Engineer: The target is a subtilisin inhibitor domain-containing protein from Streptomyces: MLRLAAFAVTSALAAAAAGPLPPLSRLGELLETPDRLTIAMSATGNPRLDREYRLECDPVGGDHPWKVESCARLDQLTKERKDPFAPVSDRQACSLQHGGPATARITGTWDGRKVDATFRRTNGCEINRWDELEPLLPPGRS

The starting nanobody, numbered sequentially along its chain, is: QVQLVESGGGLVQAGGSLRLSCAASGSISSFYSMGWYRQAPGKQRELVAAIISLGIIIYADSVKGRFTLSRDNAKNTVYLQMNSLKPEDTAVYYCNVKDDDEYWGQGTQVTVSS

Co-folded model of the target and the binder:
Amino acid sequence: MLRLAAFAVTSALAAAAAGPLPPLSRLGELLETPDRLTIAMSATGNPRLDREYRLECDPVGGDHPWKVESCARLDQLTKERKDPFAPVSDRQACSLQHGGPATARITGTWDGRKVDATFRRTNGCEINRWDELEPLLPPGRS
Amino acid sequence: QVQLVESGGGLVQAGGSLRLSCAASGSISSFYSMGWYRQAPGKQRELVAAIISLGIIIYADSVKGRFTLSRDNAKNTVYLQMNSLKPEDTAVYYCNVKDDDEYWGQGTQVTVSS
């Protein structure tokens, strides 16, 4: 009751079951939490990229140099039902390939969820995870 | 210093096909993105398709399955094969290349008659 901040609860009216339905999680989605990410990169081999960028999608905004393509790539991954921010599973076998010293941290909100993900290029699985996010994260350099 | 030369636009009936090409002068081994945008009268320019340096291809939803982007690395050229064209595909199509800087072609008109 006190938490009926009156957002989009009307959409829940069509689905209104009085139970412990996940209407709060659905309400969070209906509030259209902005897709807003901060990308902090280090040791990329390009000094212009060794900084913090902002990305906004729907509509496209921020100062990321490839913001249009990055928004489209993230949308593509979401529609493919992939979570590009999920960490490498600790049960996954990974090659010993090393892709250089670049690191990135991505924080913010995406698709109604909080994001705080760290990226590195220290083995084959971490490299693949990084590369899946091109051009949000730049191509690796060694 | 990168110059983009576009070709292949024109008038076509709905259901028809066109192939656009964009040749880049200069080194493409340094680019991060190469592809196509379009702008219809009174609308904002929108991404159509792009290929990024690792070969990942991104399509707008409205063209997915109908348009195919491909690259000839030896010629620094990308091609946009446009099949099953619709009147809503009518626009000026612009080649776009992004590296540390951004480059645009002059645009080529595509007109799809009903």
């Amino acid at each position: 009751m006190l938490r009926l901040a009156a957002f989009a609860v009307t959409s829940a009216l069509a689905a209104a079951a009085a139970g412990p339905l996940p209407p709060l999680s659905r309400l969070g989605e209906l509030l259209e939490t902005p897709d807003r990410l901060t990308i902090a990169m280090s040791a990329t081999g390009n000094p212009r990229l060794d900084r913090e960028y902002r990305l906004e999608c729907d509509p496209v905004g921020g100062d990321h140099p490839w913001k249009v393509e990055s928004c489209a790539r993230l949308d593509q991954l979401t529609k493919e039902r992939k979570d590009p921010f999920a960490p490498v599973s600790d049960r996954q076998a990974c090659s010993l390939q090393h892709g250089g010293p670049a690191t990135a941290r991505i924080t913010g909100t995406w698709d109604g969820r909080k994001v705080d993900a760290t990226f590195r290029r220290t083995n084959g699985c971490e490299i693949n995870r990084w590369d899946e996010l091109e051009p949000l994260l730049p191509p690796g350099r060694s | 210093q990168v110059q983009l030369v576009e070709s292949g636009g024109g008038l076509v009936q709905a259901g028809g096909s066109l192939r656009l090409s964009c040749a880049a002068s200069g080194s493409i081994s340094s680019f991060y993105s190469m592809g196509w945008y379009r702008q219809a009268p009174g609308k904002q320019r929108e991404l159509v398709a792009a290929i990024i340096s690792l070969g990942i291809i991104i399509y707008a939803d409205s063209v997915k399955g109908r348009f195919t982007l491909s690259r000839d690395n030896a010629k620094n050229t990308v091609y946009l094969q446009m099949n099953s064209l619709k009147p809503e595909d009518t626009a000026v199509y612009y080649c776009n290349v992004k590296d540390d800087d951004e480059y645009w072609g002059q645009g080529t008109q595509v007109t799809v008659s009903s």

Analyst: Every structure and outcome here is a computer prediction, not a measurement.

Engineer: The first step pairs Y32L in CDR1 with D100T in CDR3. The binder's Tyr32 lies against the target's Trp66 and Pro139 and hydrogen-bonds to Arg141, while its Asp100 hydrogen-bonds to the target's Asn46 and Arg48.

Analyst: The prediction is essentially unchanged, so the starting design remains the parent. Leu32 meets the target's Trp66, Glu134, Pro135 and Pro139, while Thr100 only grazes Arg48. Added packing may offset the lost hydrogen bonds.

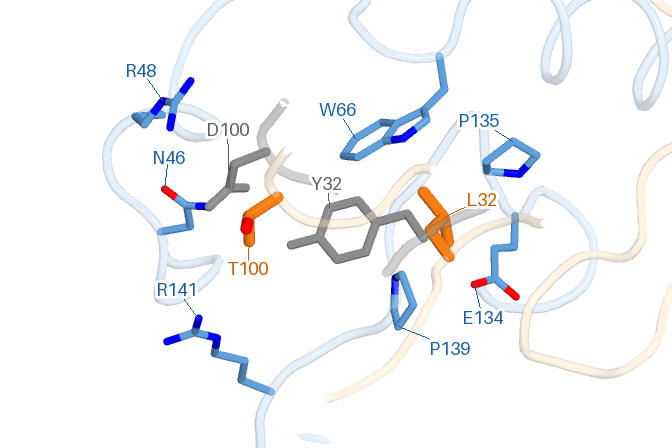
Y32L and D100T near the target's Trp66 and Arg48, with old side chains gray, new ones orange and target residues blue. In every panel, a dashed line is a polar contact in that particular model; the text counts only contacts that most of the models share.

Engineer: What about K98Y in CDR3? Lys98 rests on the target's Trp66 and forms a salt bridge with Glu69.

Analyst: The modelled interaction gets much weaker, and we keep lysine. No reliable binding arrangement emerges. Losing the positive charge beside the target's Glu69 may contribute, as may the ring's shape.

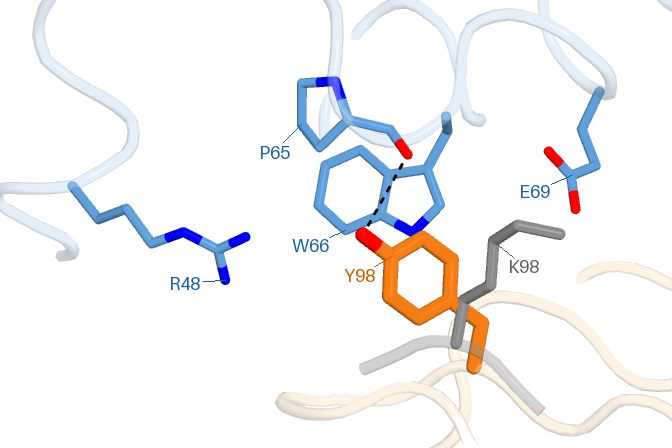
K98Y with the target's Pro65, Trp66 and Glu69.

Engineer: And Y32R, replacing the tyrosine that contacts the target's Trp66, Pro139 and Arg141?

Analyst: It comes out level in the prediction, so the parent stands. Arg32 lies along the target's Trp66, Pro138 and Pro139, suggesting that its long hydrocarbon stem can substitute for the ring.

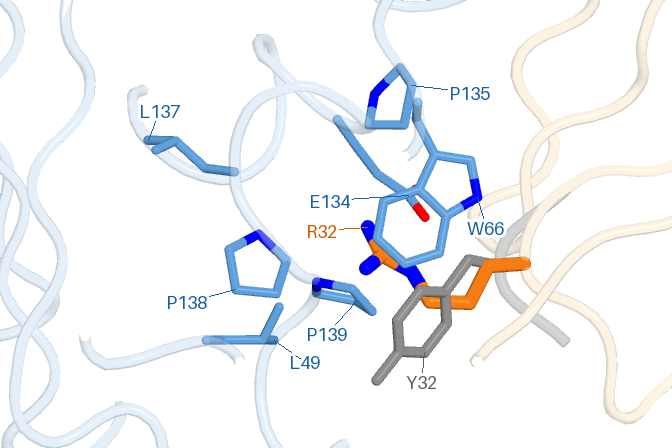
Y32R beside the target's Trp66, Pro138 and Pro139.

Engineer: In CDR2, Ile52 sits against the target's Glu134 and Pro135. What does I52Y do?

Analyst: It is predicted to impair binding severely and is dropped. The binder's placement becomes too uncertain to read contacts from. Possibly this spot accommodates a polar hydroxyl poorly.

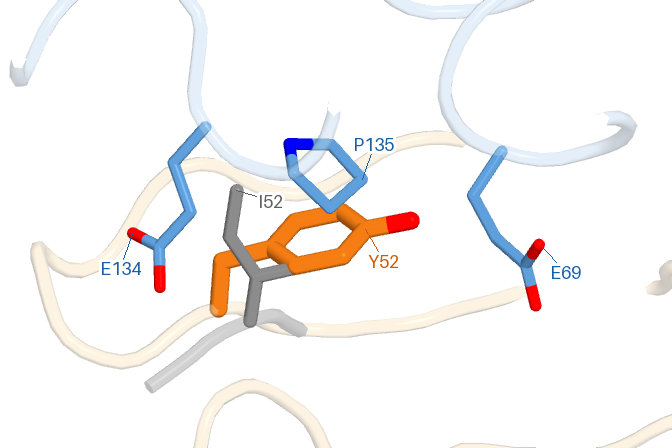
I52Y with the target's Glu69, Glu134 and Pro135.

Engineer: Next come I56G and K98Q together. Ile56, in CDR2, leans on the target's Arg73, and Lys98 contacts its Trp66 and Glu69.

Analyst: The pair falls far behind in the prediction, and neither is kept. Again there is no dependable pose. Glycine removes a packing side chain and glutamine removes a charge, so either could be responsible.

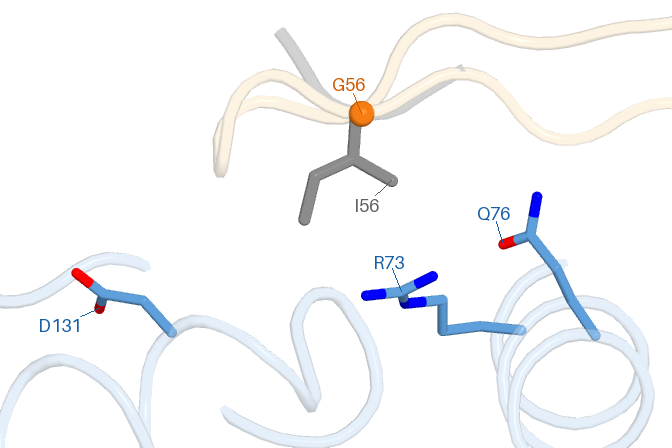
I56G near the target's Arg73, with the variant overlaid on the parent's pose.

Engineer: How about L54T in CDR2? Leu54 touches the target's Asp131 and Glu134, with a backbone hydrogen bond to the latter.

Analyst: The predicted effect is positive, making this the new parent. Thr54 touches the same acidic residues, though the backbone bond is absent. A small polar side chain plausibly suits that charged patch better than leucine.

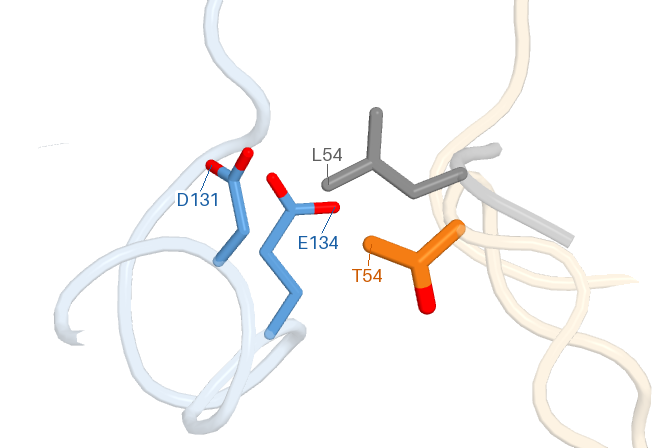
L54T beside the target's Asp131 and Glu134.

Engineer: K98R retains the charge of the lysine contacting the target's Trp66 and Glu69. How does it fare?

Analyst: The modelled interaction is much weaker, so lysine stays. Arg98 preserves both contacts, salt bridge included, and hydrogen-bonds to the backbone of the target's Pro65. The contacts don't explain the loss, but charge alone appears insufficient.

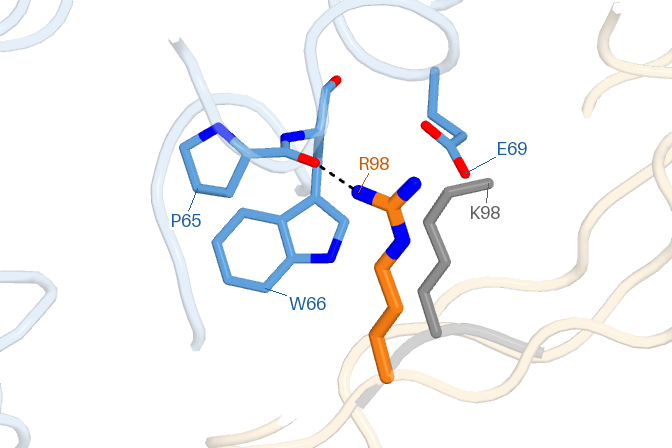
K98R with the target's Pro65, Trp66 and Glu69.

Engineer: And Y32E? In this parent, Tyr32 lies against the target's Trp66, Pro139 and Arg141.

Analyst: The predicted effect is strongly negative, and the swap is discarded. Glu32 still touches the target's Trp66 and forms a salt bridge with Arg141, but loses Pro139. Perhaps a carboxylate sits badly by this nonpolar patch and the target's acidic Glu134.

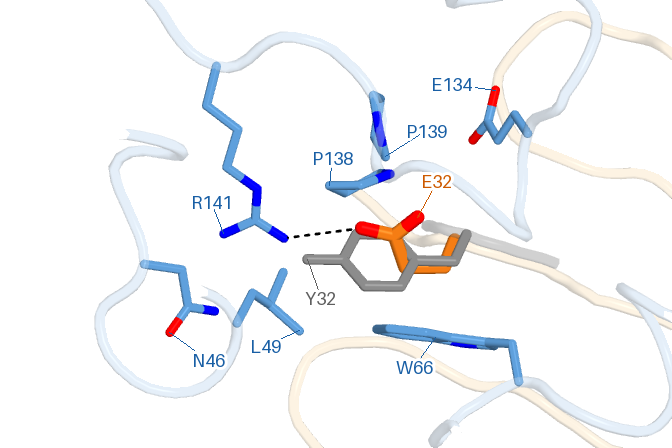
Y32E among the target's Trp66, Glu134, Pro139 and Arg141.

Engineer: Ser30, in CDR1, only brushes the target's Arg141. What happens with S30Y?

Analyst: It comes out ahead in the prediction and joins the parent. Tyr30 now rests against that arginine. An aromatic ring likely offers the flat, charged group a surface that serine cannot.

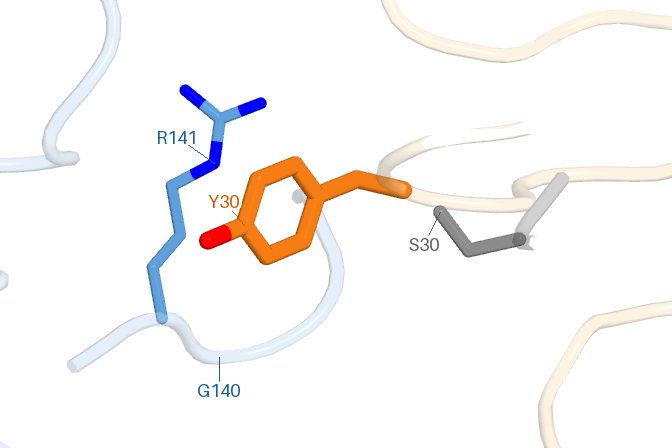
S30Y next to the target's Gly140 and Arg141.

Engineer: Now take F31Y in CDR1 with I58V in CDR2. Phe31 hardly reaches the target's Pro139, and Ile58 contacts its Ala72 and Arg73.

Analyst: Together they are predicted to improve binding, and both carry forward. Tyr31 nestles among the target's Leu49, Trp66, Pro135, Pro138 and Pro139, hydrogen-bonding to the Pro135 backbone. Val58 keeps the isoleucine's contacts. The binder's Ser33 gains a hydrogen bond to the target's Trp66, while its Tyr32 withdraws. Tyr31 seems to take over that patch, though the pairing prevents crediting either swap alone.

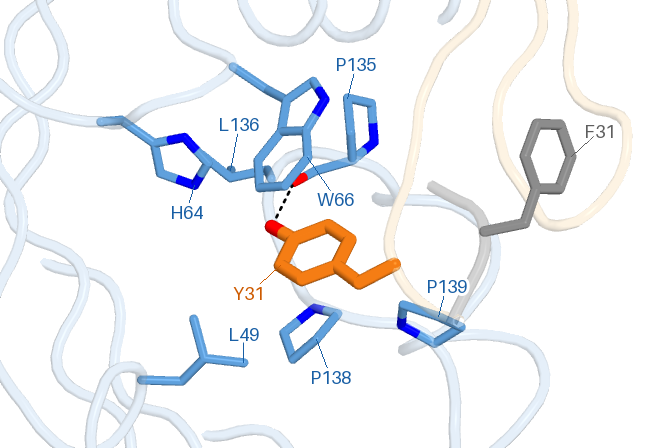
F31Y amid the target's Leu49, Trp66, Pro135, Pro138 and Pro139.

Engineer: What of I52F? Ile52 currently touches the target's Glu69, Glu134 and Pro135.

Analyst: The modelled interaction gets stronger, so the parent takes Phe52. It has the same neighbours, while the binder's Tyr31 extends to the target's Leu137 and its Ser53 gains a backbone bond to Glu134. The loops may simply settle better. Since a ring fits, tyrosine's hydroxyl looks the likelier problem earlier, although that parent was different.

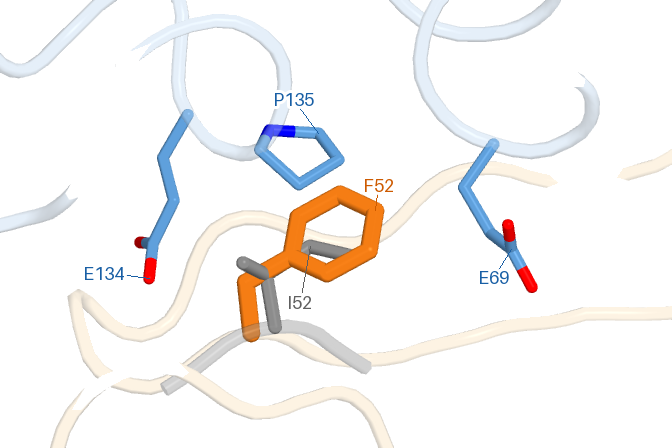
I52F with the target's Glu69, Glu134 and Pro135.

Engineer: Consider Y32F plus S33R in CDR1. Tyr32 now just skims the target's Trp66 and Glu134, and Ser33 hydrogen-bonds to Trp66.

Analyst: That variant lands far behind in the prediction, leaving the parent intact. Phe32 remains peripheral. Arg33 meets the target's Trp66 and forms a salt bridge with Glu69, while the binder's Lys98 loses its own bridge and Tyr37 loses the target's Val68. Competition for the glutamate is plausible, but the swaps aren't separated.

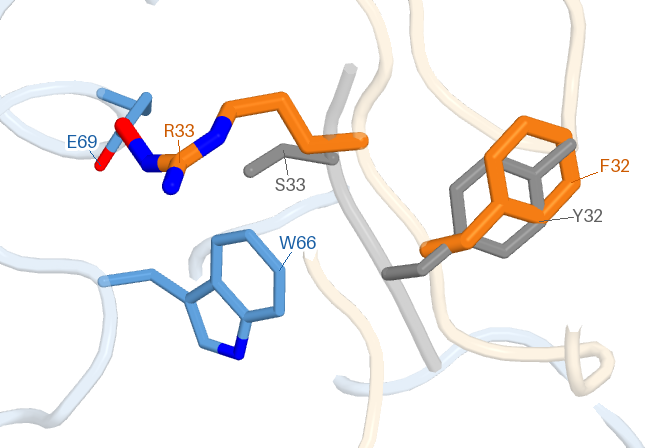
S33R and Y32F near the target's Trp66 and Glu69.

Engineer: And S53T in CDR2? Ser53 hydrogen-bonds to the target's Glu134 through both backbone and side chain.

Analyst: Predicted binding holds steady, and serine stays. Thr53 keeps those bonds and reaches the target's Pro139, while the binder's Thr54 loses Asp131. Either small hydroxyl residue seems to serve.

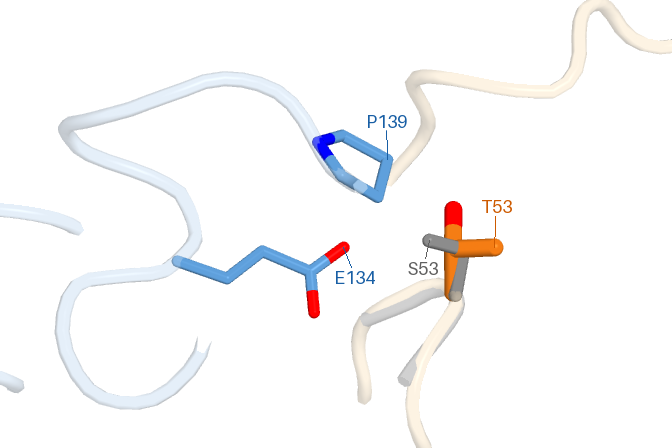
S53T with the target's Glu134 and Pro139.

Engineer: What does S33F do, replacing the serine bonded to the target's Trp66?

Analyst: The predicted effect is negative, so it isn't adopted. Phe33 presses on the target's Trp66, Glu69 and Pro135, but the binder's Tyr31 loses its hold on Pro135 and Leu137. As with arginine, a large side chain here appears to displace useful neighbouring contacts.

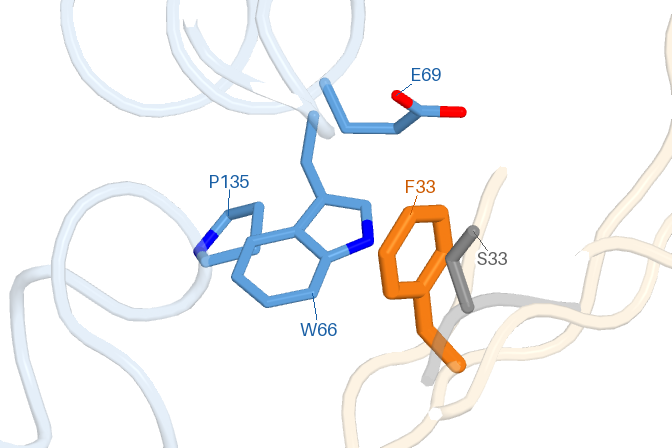
S33F beside the target's Trp66, Glu69 and Pro135.

Engineer: How about F52V? Phe52 lies against the target's Glu69, Glu134 and Pro135.

Analyst: The prediction barely moves, and phenylalanine stays. Val52 retains the target's Glu134 and Pro135 but not Glu69, and the binder's Lys98 loses a hydrogen bond to the Pro65 backbone. A ring thus seems optional, and size alone doesn't explain phenylalanine's edge over isoleucine.

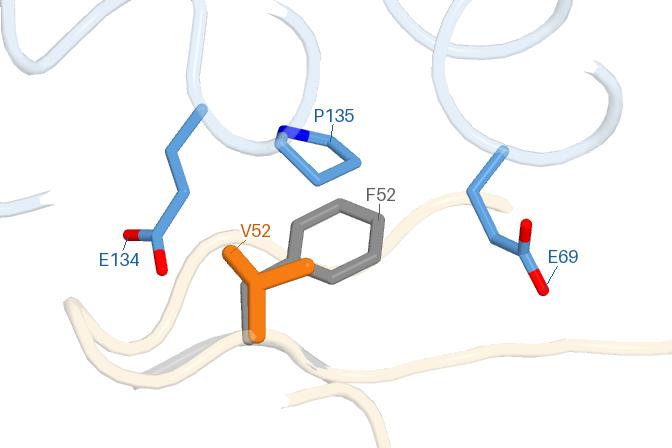
F52V with the target's Glu69, Glu134 and Pro135.

Engineer: Which design is best overall?

Analyst: The one carrying S30Y, F31Y, I52F, L54T and I58V, which comes out far ahead of the start in the prediction, with a confidently modelled interface: QVQLVESGGGLVQAGGSLRLSCAASGSISYYYSMGWYRQAPGKQRELVAAIFSTGIIVYADSVKGRFTLSRDNAKNTVYLQMNSLKPEDTAVYYCNVKDDDEYWGQGTQVTVSS

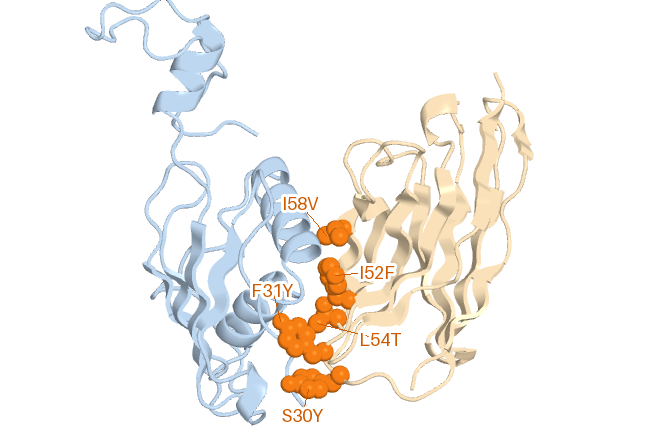
The whole final complex, with the target pale blue, the binder pale orange and the changed side chains as orange spheres.

Engineer: So what does this target want from a binder?

Analyst: The predictions favor aromatic cover from CDR1, with Tyr30 against the target's Arg141 and Tyr31 between its Trp66 and proline-rich loop. In CDR2, they favor a nonpolar residue such as Phe52 by the target's Pro135, and small hydroxyl residues at 53 and 54 facing its Glu134. They also favor keeping the binder's Lys98 paired with the target's Glu69, and its Ser33 small.

The binder's Ile56 and Val58 cover the target's Arg73, and its framework Tyr37 and Leu47 cover Val68, though no step isolates their value.

On the binder, the predictions argue against glutamate at 32, tyrosine at 52, bulk at 33 and replacing Lys98, even with arginine. They also suggest that a new salt bridge is no assurance of a gain, especially when neighbouring contacts give way.